# Editing a helical minibinder against an FMN reductase-like domain

The starting design is a 73-residue minibinder that lays two helices against its target, an NADPH-dependent FMN reductase-like domain-containing protein from Bdellovibrionales. All structures and binding changes described here come from computation, not measurement.

Target sequence: MAKIIMMGMSLRKDSFNKKLIHNAHRILSDSKSGHEFELLSFNDYPMPVYNADIEAQSGIPDDVQKLGRKITEADALILSTPEYNGGMPGVFKNAVDWVSRISPMLWPGKQLLLLGASPGGLGAIRSLGHSRVPLESIGVFVFPEMFGLSQAHQAFDEHGKLKDPATEERVKKLLNKFCNHLR

Starting design: SYAYELYRMIKYDFRRLKRKIREYPNGRYSKLQVKYQKEHVKSLIELHLEYSNGEDYPDLDEIESFIDDVDQN

Here is the predicted structure of the unmutated complex.
Amino acid sequence: MAKIIMMGMSLRKDSFNKKLIHNAHRILSDSKSGHEFELLSFNDYPMPVYNADIEAQSGIPDDVQKLGRKITEADALILSTPEYNGGMPGVFKNAVDWVSRISPMLWPGKQLLLLGASPGGLGAIRSLGHSRVPLESIGVFVFPEMFGLSQAHQAFDEHGKLKDPATEERVKKLLNKFCNHLR
Amino acid sequence: SYAYELYRMIKYDFRRLKRKIREYPNGRYSKLQVKYQKEHVKSLIELHLEYSNGEDYPDLDEIESFIDDVDQN
């Protein structure tokens, strides 16, 4: 049995990536896999832009420590990320930068699945590819397959649920493959 | 295009795969890191085939052949 935390890497309230990670959580919770899935809200972990002077004067912020404890306790992460300007969002990288200051280093050996969503035709695929590099460099095992949701502004119904059954089945197959990979 | 962006990622990540294989004996990368990179490039090729619509993208046959050789060794 693995403990898996799930989070959308966006601060805005109506983020497509929050909707996507909520659908992923629902799909996995319904699957009866025997794994523990915890849905986190990125907004619960406010932090300043990483600055070594802040760390030197005030230490690692309490909310960074709280997020770090969640990551430490987890065997794996499933993250859904937007694409800003062809790449990884600043808020995502900033969280990685801050959490990486926690000692002992909590990232090495973590298993991570990347999902993404964007309103454009690329489905955040550039952000997904871009994000792999820093995560791998700090010792994260980023799952080889990933999923990008194109046309995200049209992908969810009025309740935030994925509209297209074929899309849901693609996401479900990937989620199950990742979870079965975990022990 | 989506196919073109996947193609660019394949080329980039294949260079990263070759580097990891070359540097693995030196202890810079673990066996699992090499395996994950190989499987990632393979997954991108499979996804690209789904969206390429029969268009010819150079070098993909050689990359796929290289990956098949790595799997056999």

Binder helix 1 follows the target from loop residue L122 along the helix bearing I125, R126 and V133, and its R16 and K20 form salt bridges with target E136. Binder helix 2 covers the target loop from F141 to M146, where Y36 also hydrogen-bonds to target Q111 and H181, and H40 to target R132. Each variant is compared with the parent sequence, the best design up to that point.

## L32K/S43W

The binder bearing L32K/S43W is predicted to outperform the starting design. Both edits lie in helix 2. Lysine 32 rests against target F141, as leucine did. At position 43, serine's hydrogen bond to the target P144 backbone gives way to a broad indole ring lying against E145 and M146. The added buried surface plausibly helps, although the edits are not tested separately. Both are carried forward in the new parent sequence.

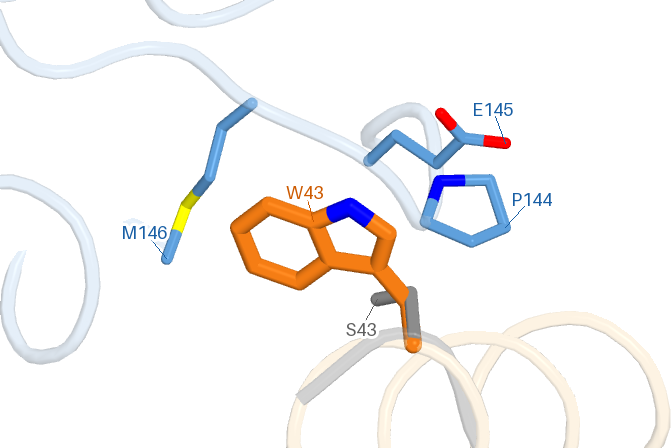
S43W beside target P144, E145 and M146, with the old side chain gray, the new one orange and target residues blue. Here and below, any dashes link polar atoms that lie close in one sampled model; the description keeps to bonds found in a majority of the models.

## Y2M/K32I

Y2M/K32I is computed to be affinity-neutral. Methionine, at the start of helix 1, keeps tyrosine's contacts with target L122 and I125, while isoleucine still meets target F141. These nonpolar contacts apparently accept differently shaped side chains. The parent sequence stays.

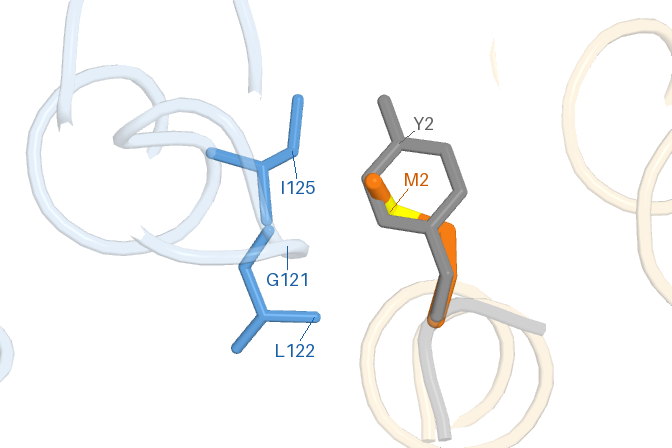
Y2M near target G121, L122 and I125.

## L6I/K32R/E39K

In the L6I/K32R/E39K variant, predicted recognition of the target is intact. Position 6 in helix 1 gives up a marginal contact with target I125. In helix 2, R32 remains against target F141, and position 39 remains against P144 despite its charge reversal, suggesting that the hydrocarbon stems supply these contacts. None of the edits is kept.

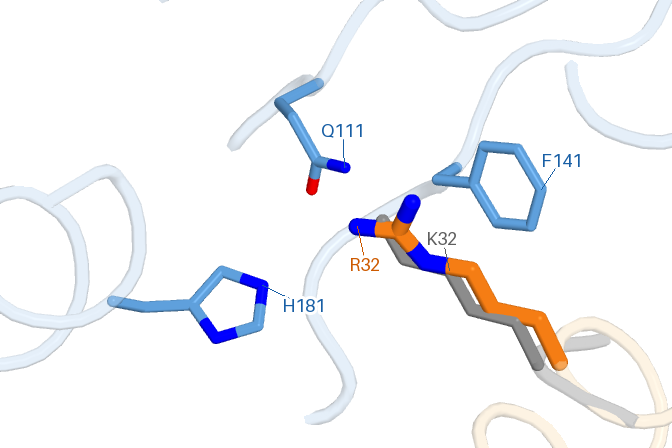
K32R near target Q111, F141 and H181.

## Y12L/R16Y/H40A

Y12L/R16Y/H40A is expected to weaken binding greatly. In helix 1, position 12 loses a faint contact with target V133, and Y16 leans on V133 in place of the salt bridge to E136. Alanine 40 still touches target P144, but cannot reach R132 or M146 or make histidine's hydrogen bonds. Either the lost bridge or the vacated space could be costly, and the variant is discarded.

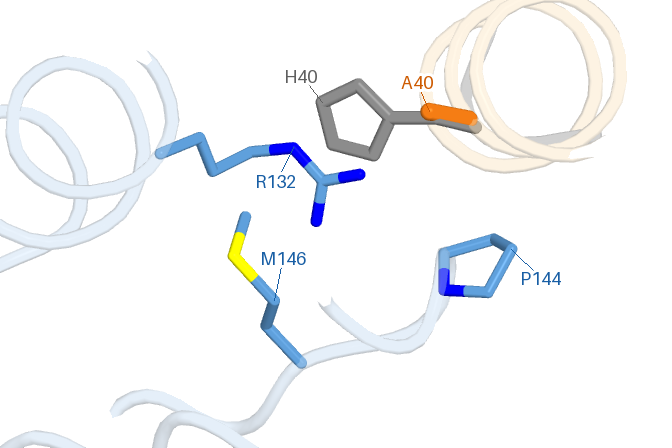
H40A with target R132, P144 and M146.

## Y2F/R16K/H40K

Computed scoring places Y2F/R16K/H40K far below the parent sequence. Phenylalanine 2 preserves the contacts with target L122 and I125, and K16 preserves the bridge to E136, although binder K20 loses its own. Lysine 40 abandons histidine's hydrogen bonds and its contacts with target P144 and M146, and brings a positive charge close to R132. Losing histidine's fit is a likely common cause here and with alanine, perhaps compounded by repulsion. The edits are dropped.

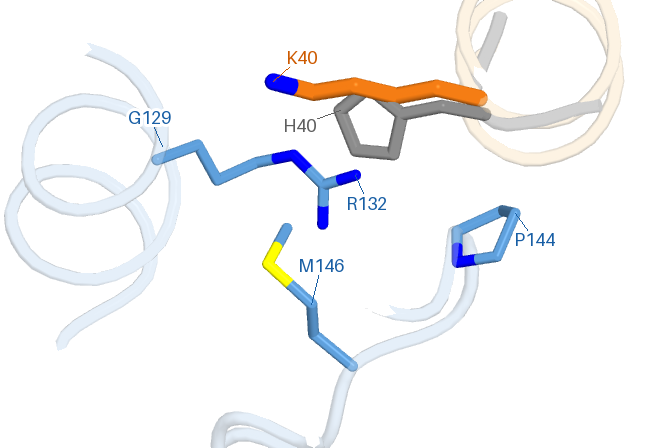
H40K among target G129, R132, P144 and M146.

## Y12V/L47W

Incorporating Y12V/L47W is predicted to reduce affinity. Valine 12 loses the light touch on target V133. In helix 2, L47 only grazes target R170, whereas tryptophan reaches I125 and M146. The contacts do not explain the decline, but they show that added surface need not help. The parent sequence stands.

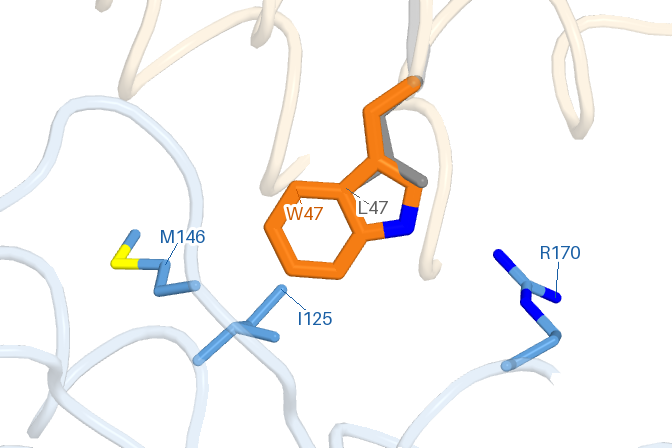
L47W near target I125, M146 and R170.

## R16E/Y36R

The binder bearing R16E/Y36R is predicted to underperform the parent sequence by a wide margin. Glutamate 16 cannot pair with the likewise negative target E136 and disengages. Arginine 36 retains hydrogen bonds to target Q111 and H181, but loses tyrosine's contacts with F141, V142 and F143. Elsewhere, binder M9 reaches target G129, and binder H40 loses its hydrogen bond to R132. Either edit could account for the fall, and neither is kept.

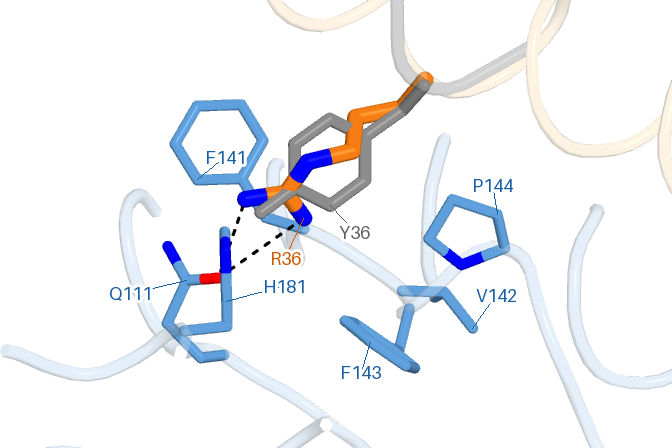
Y36R with target Q111, H181 and the F141 to P144 loop segment.

## E5Q/S30G/K32F

The prediction for E5Q/S30G/K32F is no appreciable change in affinity. Glutamine 5 in helix 1 keeps target R126 but leaves L122. Glycine 30, in a binder loop, loses a slight contact with target F141, which F32 still meets and binder Y29 now joins. Binder Q33 gains a hydrogen bond to the target V140 backbone. Binder H40 again loses its bond to R132, so that bond may be dispensable, or offset here. The parent sequence is retained.

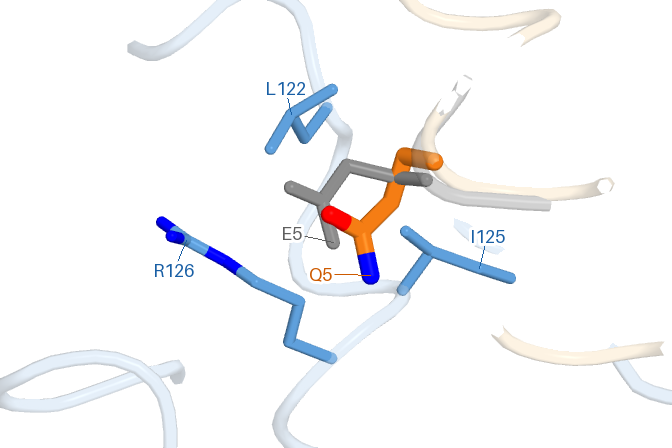
E5Q beside target L122, I125 and R126.

## K32R/W43N

In the K32R/W43N variant, modelled recognition of the target is poorer. Arginine 32 adds a hydrogen bond to target Q111 while keeping F141, and binder R16 gains contact with V133. The smaller, polar N43 touches target E145 but no longer covers M146. Because K32R appeared earlier in a neutral variant, losing the indole is the likelier cause. Both edits are set aside.

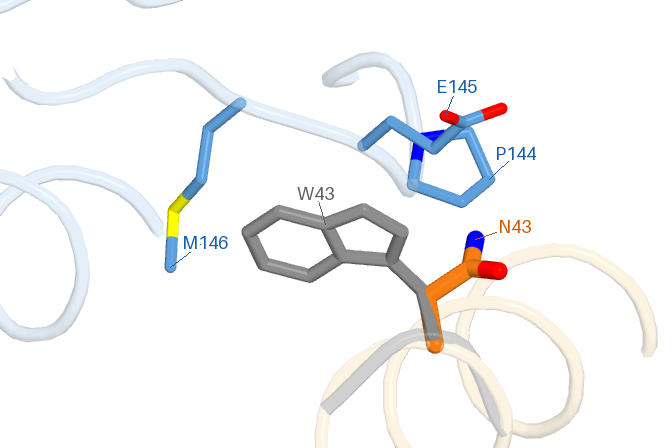
W43N beside target P144, E145 and M146.

## Y2M/Y51D

Y2M/Y51D is expected to leave binding about unchanged. Methionine 2 this time contacts only target L122, and aspartate 51 in helix 2 gives up tyrosine's glancing contact with target R170. Neither ring seems essential in this setting, and the parent sequence stays.

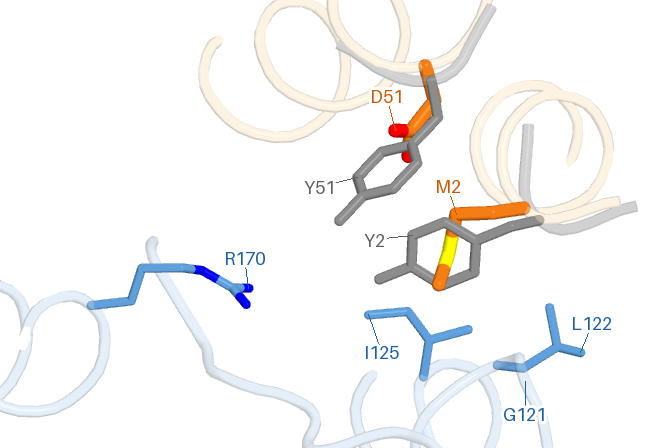
Y2M and Y51D with target G121, L122, I125 and R170.

## S1A/Q33S/Y36K

S1A/Q33S/Y36K ranks far below the parent sequence in predicted binding. The variant cannot be placed reliably on the target, so its contacts are unknown. In the parent sequence, S1 brushes target L122, Q33 lies against F141, and Y36 spans F141 to P144 while bonding to Q111 and H181. Exchanging that ring for a flexible lysine is the most plausible, though unisolated, cause. The variant is discarded.

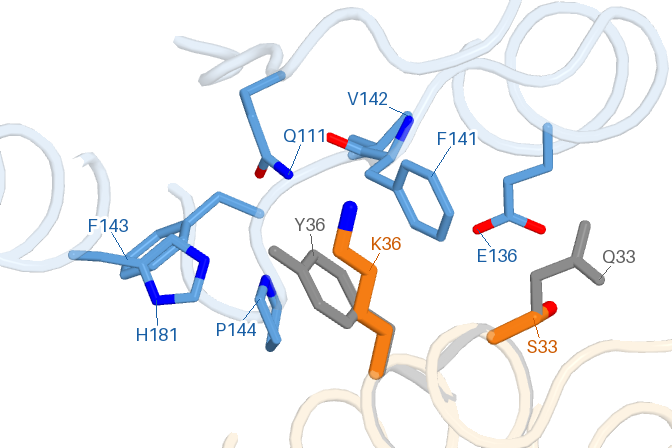
Y36K and Q33S, laid onto the earlier design's pose, near target Q111, E136, F141 to P144 and H181.

## L6A/Y36R

Incorporating L6A/Y36R is predicted to reduce affinity sharply. Alanine 6 loses only the marginal contact with target I125. Arginine 36 bonds to target Q111 and H181 and touches F141 and P144, but again misses V142 and F143. With binder R16 unedited this time, the evidence points more firmly to position 36, where hydrogen bonds apparently cannot substitute for the ring's fit. Neither edit is kept.

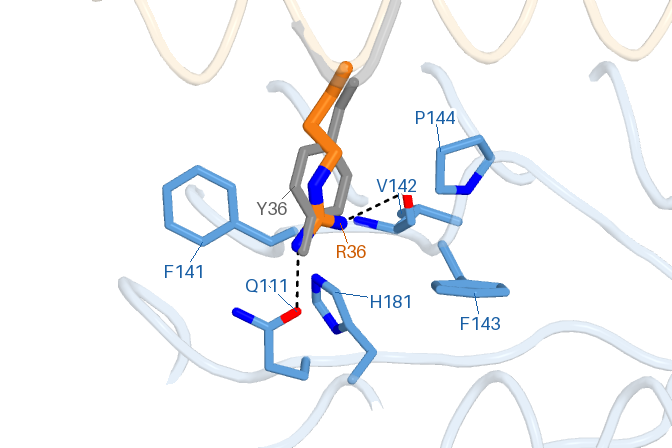
Y36R against target Q111, F141, V142, F143, P144 and H181.

## Y2D/Q33E/Q72S

The binder bearing Y2D/Q33E/Q72S is predicted to outperform the parent sequence. Aspartate 2 contacts target G121 and L122 and releases I125. Along helix 1, E5 gains a salt bridge with target R126, L6 meets L122 and M9 meets R126. Glutamate 33 keeps glutamine's contact with target F141, and position 72 in helix 3 has no lasting target contact before or after. The smaller residue at position 2 may let helix 1 settle more closely, but no edit can be credited alone. All three enter the new parent sequence.

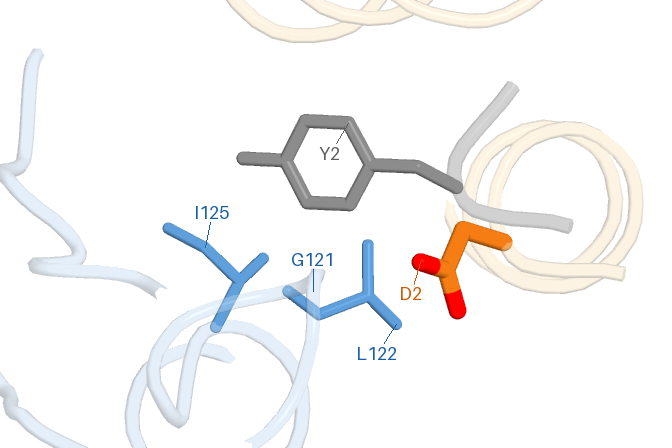
Y2D near target G121, L122 and I125.

## E5A/M9Y/E39K

E5A/M9Y/E39K is computed to be affinity-reducing. Alanine 5 forfeits the salt bridge with target R126 and scarcely reaches it or L122. Tyrosine 9 leaves target I125, keeps R126, and adds H130 and G129, hydrogen-bonding to the latter's backbone. Binder Y12 and R16 gain contacts with target H130 and V133, respectively, while K39 stays against P144. These gains apparently do not repay the lost bridge and I125 contact, and the edits are dropped.

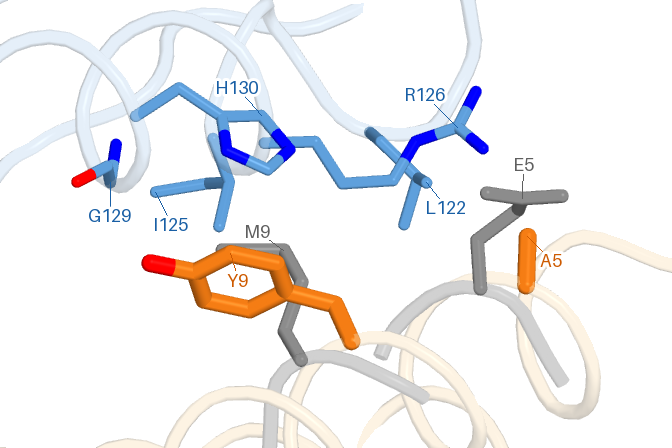
M9Y and E5A with target L122, I125, R126, G129 and H130.

## E33Q/H40R

In the E33Q/H40R variant, predicted recognition of the target is much poorer. Glutamine 33 only grazes target F141. Arginine 40 reaches target R132 and M146, but sets like charges together and loses both the contact with P144 and the hydrogen bond to its backbone. Binder E5 also loses its bridge to R126. As with alanine and lysine, the result suggests that histidine's compact, hydrogen-bonding ring is hard to replace. The parent sequence stands.

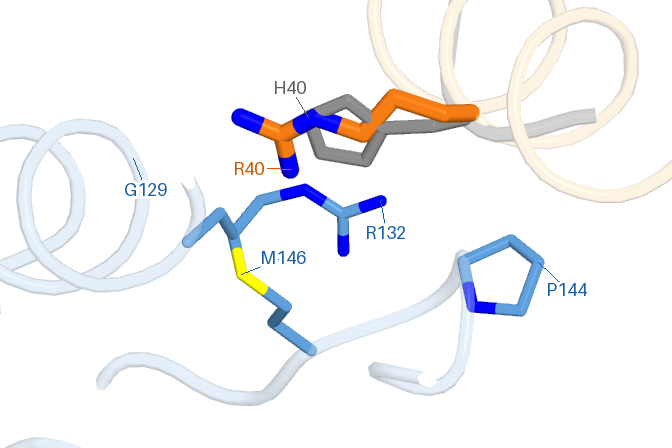
H40R among target G129, R132, P144 and M146.

## H48N/D56K

H48N/D56K is expected to have essentially no effect on binding. Neither position 48 in helix 2 nor position 56 in the following loop engages the target, before or after editing, which fits the outcome. The edits are not kept.

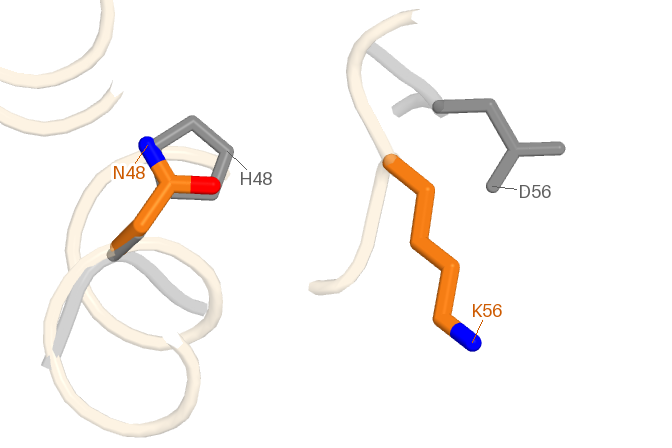
H48N and D56K, with no target residue close enough to be drawn.

## What this target wants from a binder

The best design carries Y2D/L32K/Q33E/S43W/Q72S. It is predicted to bind far better than the starting design, with a confidently modelled interface.

Final design: SDAYELYRMIKYDFRRLKRKIREYPNGRYSKKEVKYQKEHVKWLIELHLEYSNGEDYPDLDEIESFIDDVDSN

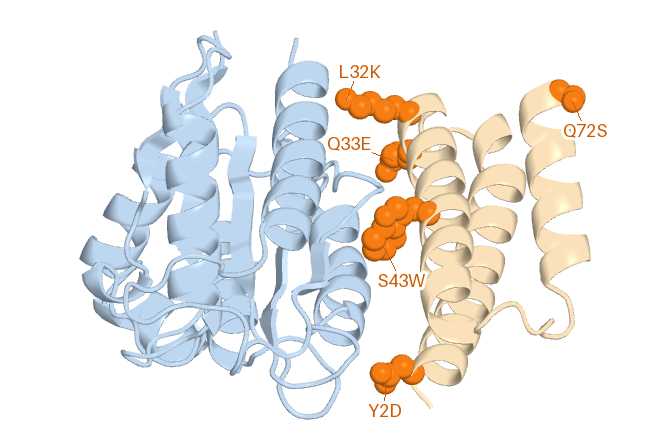
The whole final complex, with the target pale blue, the binder pale orange and side chains that differ from the start as orange spheres.

The predictions favor ring-bearing side chains along binder helix 2, though each inference rests on combined edits. Tyrosine 36 covers target F141 to P144 and bonds to Q111 and H181. Histidine 40 fits among target R132, P144 and M146 and bonds to the P144 backbone, while tryptophan 43 covers E145 and M146. Farther along, binder L47 meets target I125, and Y51 bonds to the G121 backbone.

On helix 1, the favored pattern is complementary charge with moderate nonpolar bulk: E5 facing target R126, R16 and K20 facing E136, and L6 and M9 against L122 and I125. Aspartate suits position 2 in the best combination. Position 32 tolerates varied side chains against target F141, and position 39 appears to accept either charge.

The predictions argue against replacing Y36 with a basic residue, replacing H40 with alanine or a positive side chain beside target R132, shrinking W43, or giving up the salt bridges. They also give no reason to add bulk simply to touch more of the target.